# Redesigning a minibinder against Fic

The target was the cell filamentation protein Fic from Pseudomonadota, possibly a single domain of it.

Target sequence: MLDAVENTSVWTCRKIKAIVGLMEETINNVKAKLPKVYSRELIELLFVQPYCRIVNLVDEGIAKRQTASEYLKKLVSENILKEIEVGREKIYINIRFCEPKKLQDVKLS

Starting binder sequence: MSASFALFLFNLRLMDAAERPPRSDRRRESRRISRRVRRLIRRNGVRFSRRDRRNMRFQHRIFLRLTQ

Co-folded model of the target and the binder:
């Protein structure tokens, strides 16, 4: 029992530390490239959930619908988010959260 | 534990399941993770709003669509 709880906590801490590091990198990137889009609340939302819609930004009070759409499109243009369509919905993927290890360079092998 | 942090943990574990190889194992594993995380959340007294639960179902649905 205690060993299982301890192992779960260590794994959880390692993952949290990795995601916090990715979030800090994203904060710095957005502040530099998109200062008018940047807010702490926006970046935190992107790292609470890997898939967003415009309504998520509106519900969190980050922006009204039109401005929220513009923010998401600008984040896509900087490769922070990826826009996809699933069914009839436009979904915005946090690239670094969803695919942290897929960027391994195949040429080095 | 706050609801925001619990949502983060749910989604973190969901994404960890995506890194595992066989696709049939991914679906089964994601269902196991969802049940375990829900049980942990209940034991710690965290309650999700209807909006939070709707968002959790959405995250899982999109995960399944993209990892099939």
């Amino acid at each position: 029992m205690l060993d299982a709880v301890e192992n779960t906590s260590v794994w959880t801490c390692r993952k949290i530390k990795a995601i916090v590091g990715l979030m800090e990198e994203t904060i710095n990137n957005v502040k530099a490239k998109l200062p008018k889009v940047y807010s702490r609340e926006l970046i935190e939302l992107l790292f609470v959930q890997p898939y967003c819609r415009i309504v998520n930004l509106v519900d969190e009070g980050i922006a009204k619908r039109q401005t929220a759409s513009e923010y998401l499109k600008k984040l896509v243009s900087e490769n922070i988010l990826k826009e996809i369509e699933v069914g009839r919905e436009k979904i915005y993927i946090n690239i670094r959260f969803c695919e942290p290890k897929k960027l391994q360079d195949v040429k080095l092998s | 534990m706050s609801a925001s942090f619990a949502l983060f943990l749910f989604n973190l574990r969901l994404m960890d399941a995506a890194e595992r190889p066989p696709r049939s194992d991914r679906r089964r594993e994601s269902r196991r993770i969802s049940r375990r995380v829900r049980r942990l959340i209940r034991r710690n007294g965290v309650r999700f709003s209807r909006r939070d639960r709707r968002n959790m179902r959405f995250q899982h649905r999109i995960f399944l669509r993209l990892t099939q």

All structures and binding outcomes here were predicted by computer, not measured.

## 1. Asn55Ser and Gln59Gly

Asn55Ser with Gln59Gly, in binder helix 3, was predicted to be strongly deleterious, so the starting design remained the baseline. Asn55 had hydrogen-bonded to target Gln49, while Gln59 had lain against target Gln49 and Tyr51 and bonded to the latter's backbone. The candidate could not be placed reliably, perhaps because serine is shorter and glycine has no side chain.

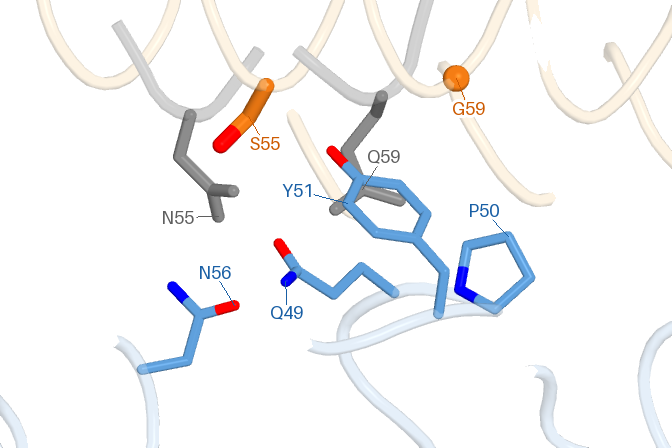
Asn55Ser and Gln59Gly near target Gln49 and Tyr51, with old side chains gray, new ones orange and target residues blue. These views use one predicted model apiece and draw its polar contacts as dashes; the text counts only contacts that most of the models share.

## 2. Phe8Met and Gln59Leu

Combining Phe8Met and Gln59Leu greatly reduced predicted binding and left the docking uncertain. In binder helix 1, Phe8 had rested on the target's hydrophobic Ile16, Ile19 and Val48. Methionine lacks that broad ring, and leucine cannot reproduce glutamine's side-chain hydrogen bond, so either substitution could have been responsible.

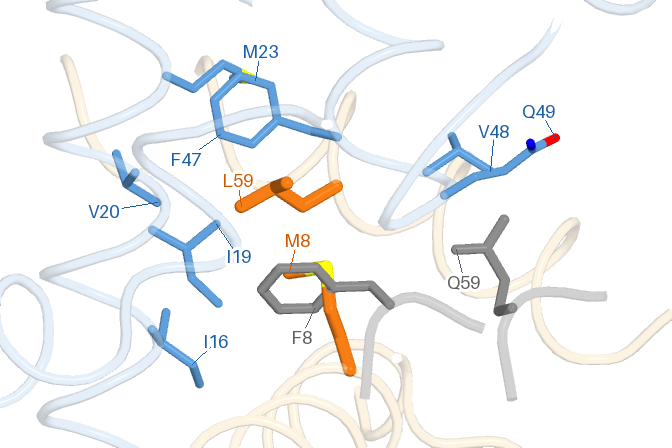
Phe8Met and Gln59Leu with target Ile16, Ile19, Val48 and Gln49.

## 3. Leu9Val and Arg65Leu

The candidate carrying Leu9Val and Arg65Leu ranked far lower. Binder Leu9 had only grazed target Thr12 and Ile16, while Arg65, in helix 3, had leaned on target Val86. Both replacements shortened the side chain, but without a dependable complex the cause stayed unclear.

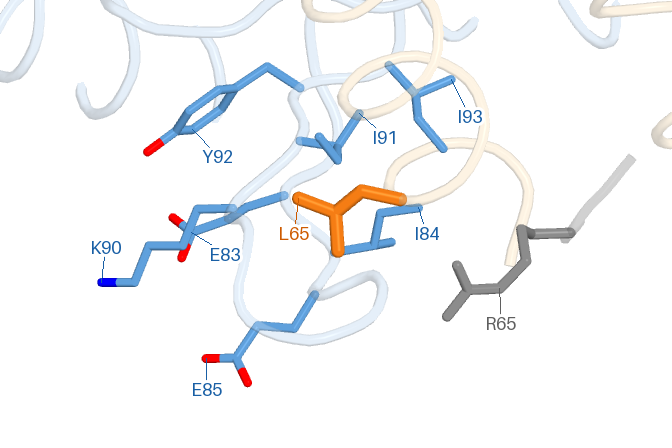
Arg65Leu near target Ile84, Glu85 and Ile91.

## 4. Asn55Gln and Gln59Asn

Predicted affinity was much lower with Asn55Gln and Gln59Asn, and no trustworthy binding mode emerged. Both binder positions kept an amide, one longer and one shorter. This suggested that the hydrogen bonds to target Gln49 and the Tyr51 backbone might depend on reach as well as chemistry.

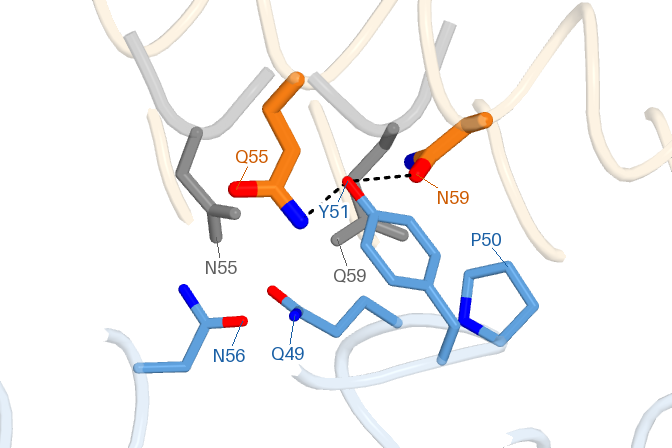
Asn55Gln and Gln59Asn beside target Gln49, Pro50 and Tyr51.

## 5. Ile62Arg and Arg65Phe

Ile62Arg plus Arg65Phe sharply reduced predicted binding, leaving the binder's placement unresolved. Binder Ile62 had sat among target Tyr51, Val86 and Ile91, a largely nonpolar patch probably unsuited to a charge. A rigid ring at binder position 65 may also have fitted poorly beside target Val86.

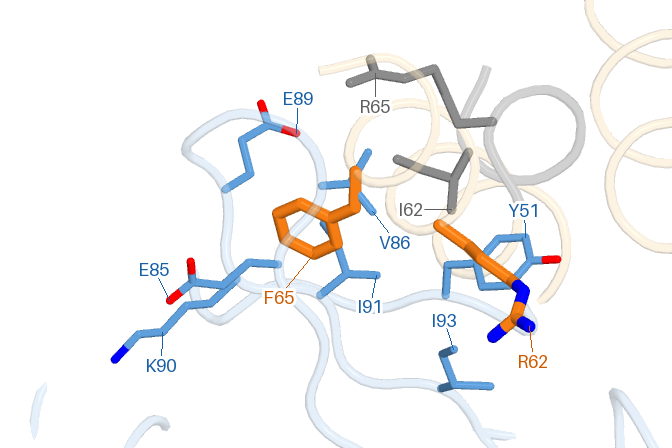
Ile62Arg and Arg65Phe with target Tyr51, Val86 and Ile91.

## 6. Met15Leu and Ile62Trp

Together, Met15Leu and Ile62Trp were predicted to be highly deleterious and gave no reliable complex. Met15, in binder helix 1, had nestled against target Pro50, Tyr51, Phe97 and Cys98. Branched leucine may have followed that surface less well, or tryptophan may have crowded the patch around target Val86.

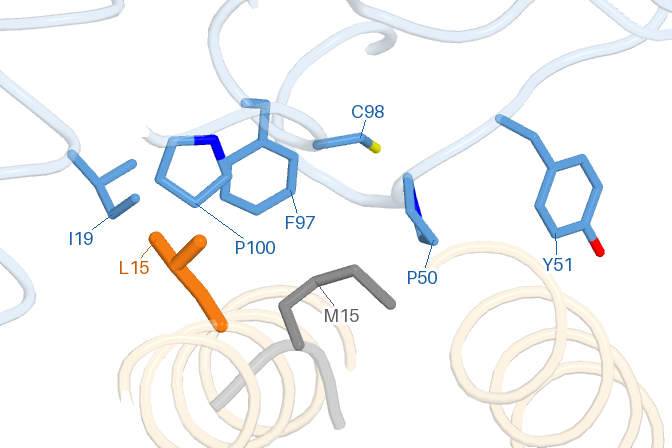
Met15Leu among target Pro50, Tyr51, Phe97 and Cys98.

## 7. Arg38Asp and Ile62Met

With Arg38Asp and Ile62Met, the candidate ranked higher and became the baseline. Binder Met62 kept isoleucine's contacts with target Tyr51 and Val86 but gave up Ile91. Position 38, in binder helix 2, had no lasting target contact before or after. Flexible methionine might have fitted more comfortably, or aspartate might have eased repulsion within the arginine-rich binder.

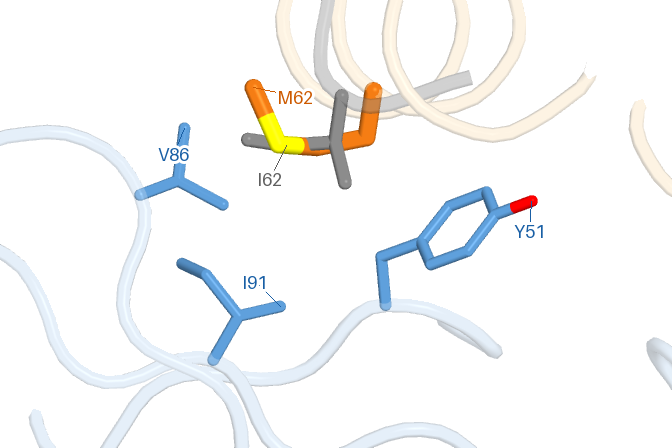
Ile62Met against target Tyr51, Val86 and Ile91.

## 8. Leu40Phe and Met62Ile

Leu40Phe with the reversion Met62Ile was predicted to be roughly neutral, and the baseline stood. Binder Ile62 regained target Ile91, while binder Arg61 came close to the like-charged target Arg53. Neither residue at binder position 40 engaged the target consistently. Opposing effects may have cancelled.

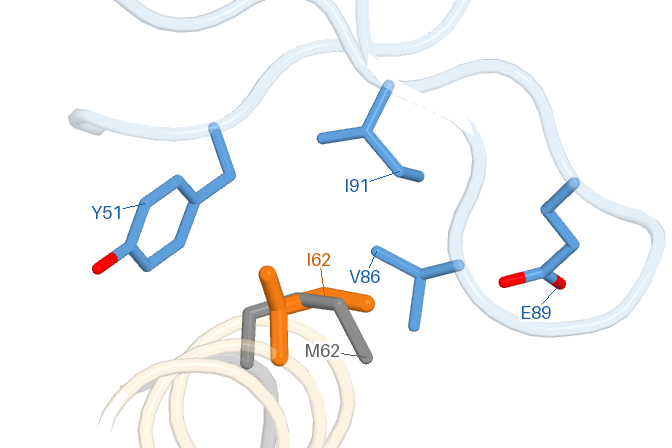
Met62Ile with target Tyr51, Val86, Glu89 and Ile91.

## 9. Glu19Tyr and Gln59Val

Glu19Tyr and Gln59Val lowered predicted affinity steeply, and the docking became unreliable. Tyrosine removed the charge behind binder Glu19's salt bridge with target Lys15, and valine's side chain could not bond to the target's Tyr51 backbone. Either loss could have mattered.

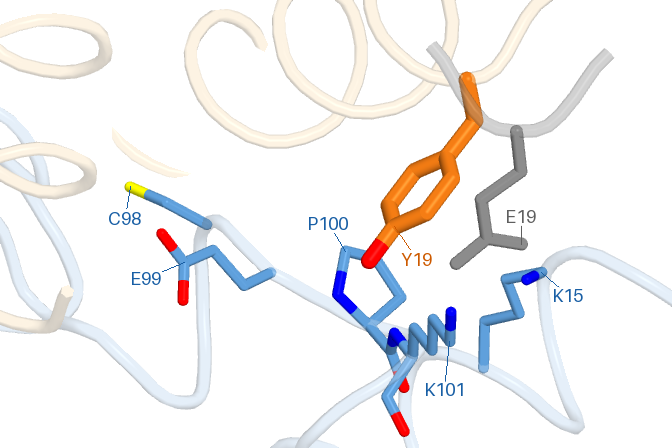
Glu19Tyr near target Lys15, Cys98 and Pro100.

## 10. Asn44Trp and Asn55His

The pairing of Asn44Trp and Asn55His ranked far lower, with no well-defined binding mode. In the baseline, binder Asn44 had no persistent target partner, whereas Asn55 touched target Gln49. Histidine may have been too bulky there, though tryptophan could also have disturbed binder helix 2.

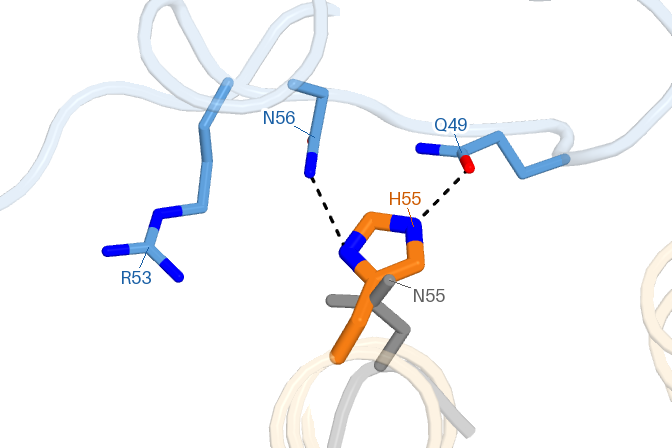
Asn55His beside target Gln49, Arg53 and Asn56.

## 11. Arg65Lys

On its own, Arg65Lys reduced predicted binding. Lysine preserved the charge and the contact with target Val86, while elsewhere binder Leu12 lost touch with target Ile16. Charge alone was apparently insufficient, although the local contacts did not explain the preference for arginine.

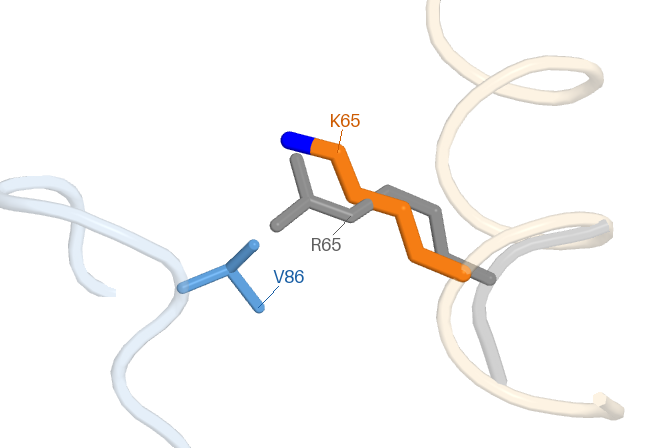
Arg65Lys next to target Val86.

## 12. Asn55Gln and Met62Ile

Asn55Gln combined with Met62Ile was predicted to be strongly deleterious, and the complex was poorly determined. Because the reversion had been tolerated in candidate 8, suspicion fell on the longer amide beside target Gln49, though that substitution was not isolated.

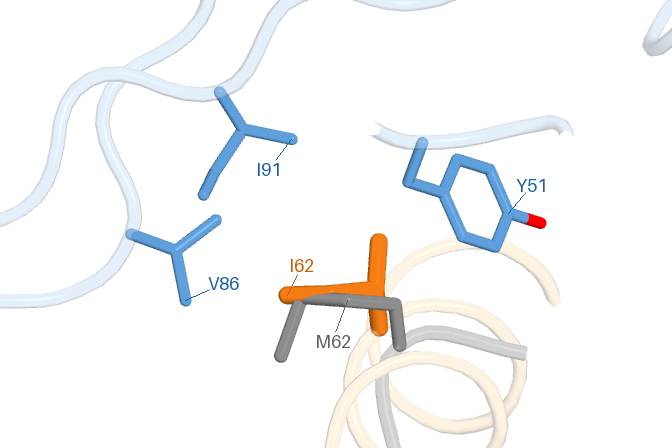
Met62Ile among target Tyr51, Val86 and Ile91.

## 13. Met62Phe

Predicted affinity was far lower with Met62Phe alone, and the binder found no convincing placement. Methionine had fitted against target Tyr51 and Val86. Since phenylalanine is also hydrophobic, its rigid bulk was the likelier problem, consistent with the tryptophan in candidate 6.

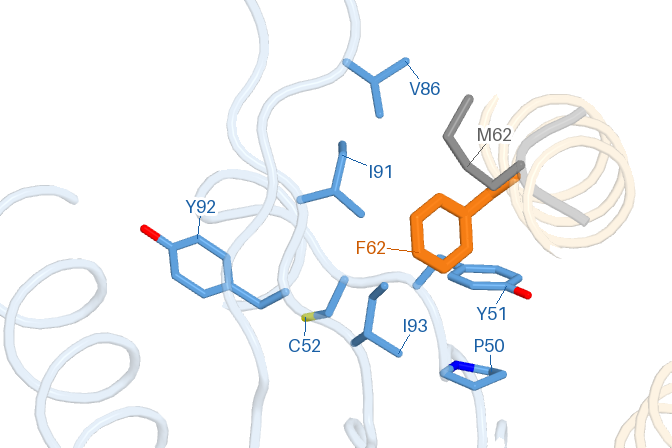
Met62Phe near target Tyr51, Val86, Ile91 and Ile93.

## 14. Leu40Tyr and Phe58Leu

Leu40Tyr and Phe58Leu greatly reduced predicted binding and left the interface undefined. Binder Phe58 had lain against target Arg53 and Ile91, where an aromatic face can complement both a cation and a hydrocarbon. Losing the ring was a plausible cause, but an indirect effect of binder Tyr40 could not be excluded.

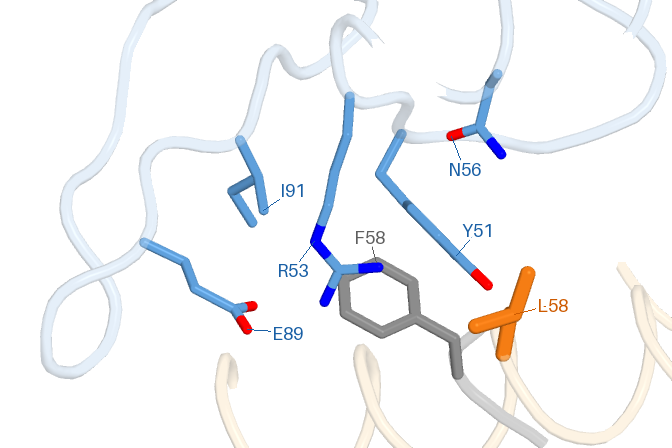
Phe58Leu with target Tyr51, Arg53 and Ile91.

## 15. Leu12Ile and Arg13Met

Leu12Ile and Arg13Met, in binder helix 1, greatly improved predicted binding, and both entered the baseline. Ile12 retained leucine's contacts with target Lys15, Ile16 and Phe97 and added Ile19. Binder Arg13 had only brushed target Trp11 and Thr12, and Met13 made no sustained contact.

Nearby, binder Ser4 reached target Val48, and binder Phe8 traded target Ile16 for Val20 and Phe47. The helix seemed to have settled better onto this hydrophobic surface, though neither substitution could be credited alone.

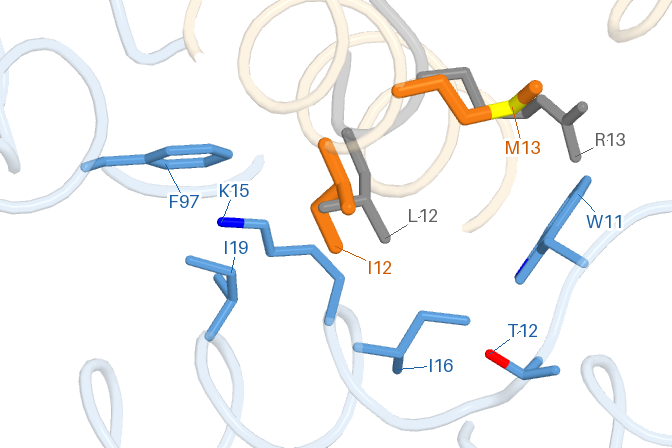
Leu12Ile and Arg13Met with target Trp11, Lys15, Ile16, Ile19 and Phe97.

## 16. Met62Ile

Tested by itself, Met62Ile ranked far lower, so methionine stayed. Isoleucine again added target Ile91, but binder helix 1 changed its contacts too. Its Ser4 and Leu7 lost target Val48, and its Phe8 returned from target Val20 to Ile16, even as its Asn11 and Met15 gained target Gln49 and Pro50, respectively. Given the neutral candidate 8, methionine's advantage probably depended on the surrounding sequence.

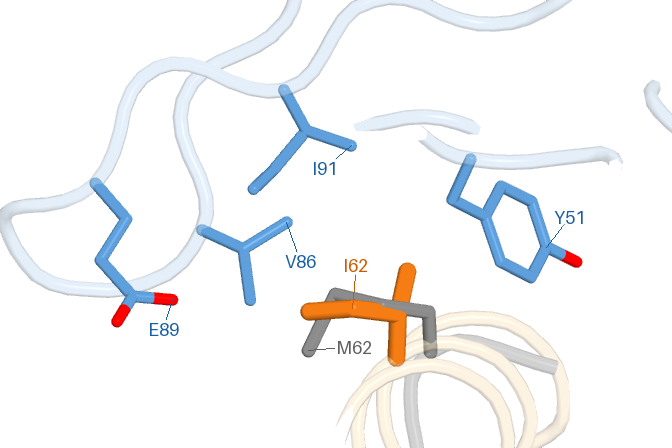
Met62Ile beside target Tyr51, Val86, Glu89 and Ile91.

## 17. Pro21Phe

Pro21Phe was predicted to be beneficial and was carried forward. In the loop after binder helix 1, neither residue held a contact with the target, so contacts did not explain the gain. Removing proline's backbone constraint may have helped the helices adjust.

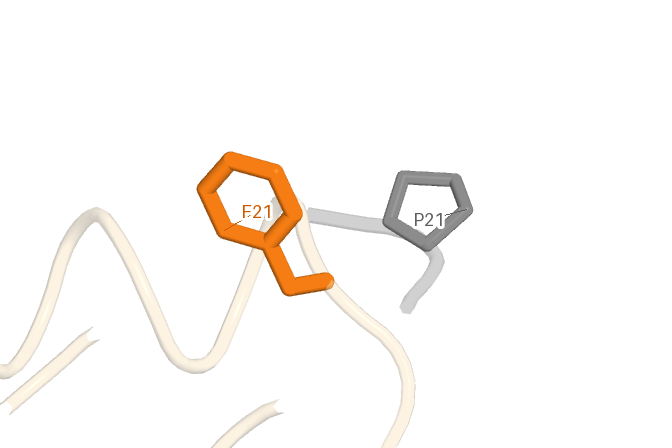
Pro21Phe, with no target residue close enough to be drawn.

## The resulting design and what Fic favored

Candidate 17 was the best overall and ranked far higher than the start. It carried Leu12Ile, Arg13Met, Pro21Phe, Arg38Asp and Ile62Met, and its interface was predicted with confidence.

Final sequence: MSASFALFLFNIMLMDAAERFPRSDRRRESRRISRRVDRLIRRNGVRFSRRDRRNMRFQHRMFLRLTQ

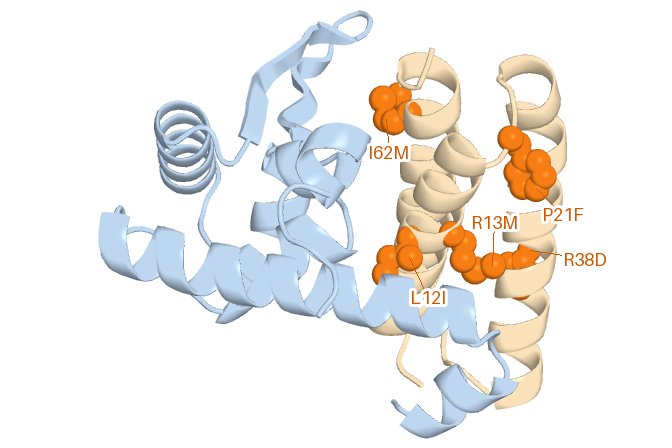
The final complex, with the target pale blue, the binder pale orange and side chains that differ from the start as orange spheres.

On binder helix 1, the predictions favored a hydrophobic face: aromatic Phe8, branched Ile12 and flexible Met15 together covered target Ile16, Ile19, Val20, Phe47, Tyr51 and Phe97. Alongside them, binder Asn11 bonded to the target's Val48 backbone, and binder Glu19 paired with target Lys15.

On binder helix 3, they favored a short amide at 55 beside target Gln49, an aromatic ring at 58 against target Arg53, and glutamine at 59 reaching the target's Tyr51 backbone. Those preferences rested on paired substitutions. Single substitutions gave firmer support to flexible, nonpolar methionine at 62 and to arginine over lysine at 65, both against target Val86.

The predictions argued against aromatic or charged residues at binder position 62, resizing the amides at 55 and 59, and assuming that an added contact means a better fit.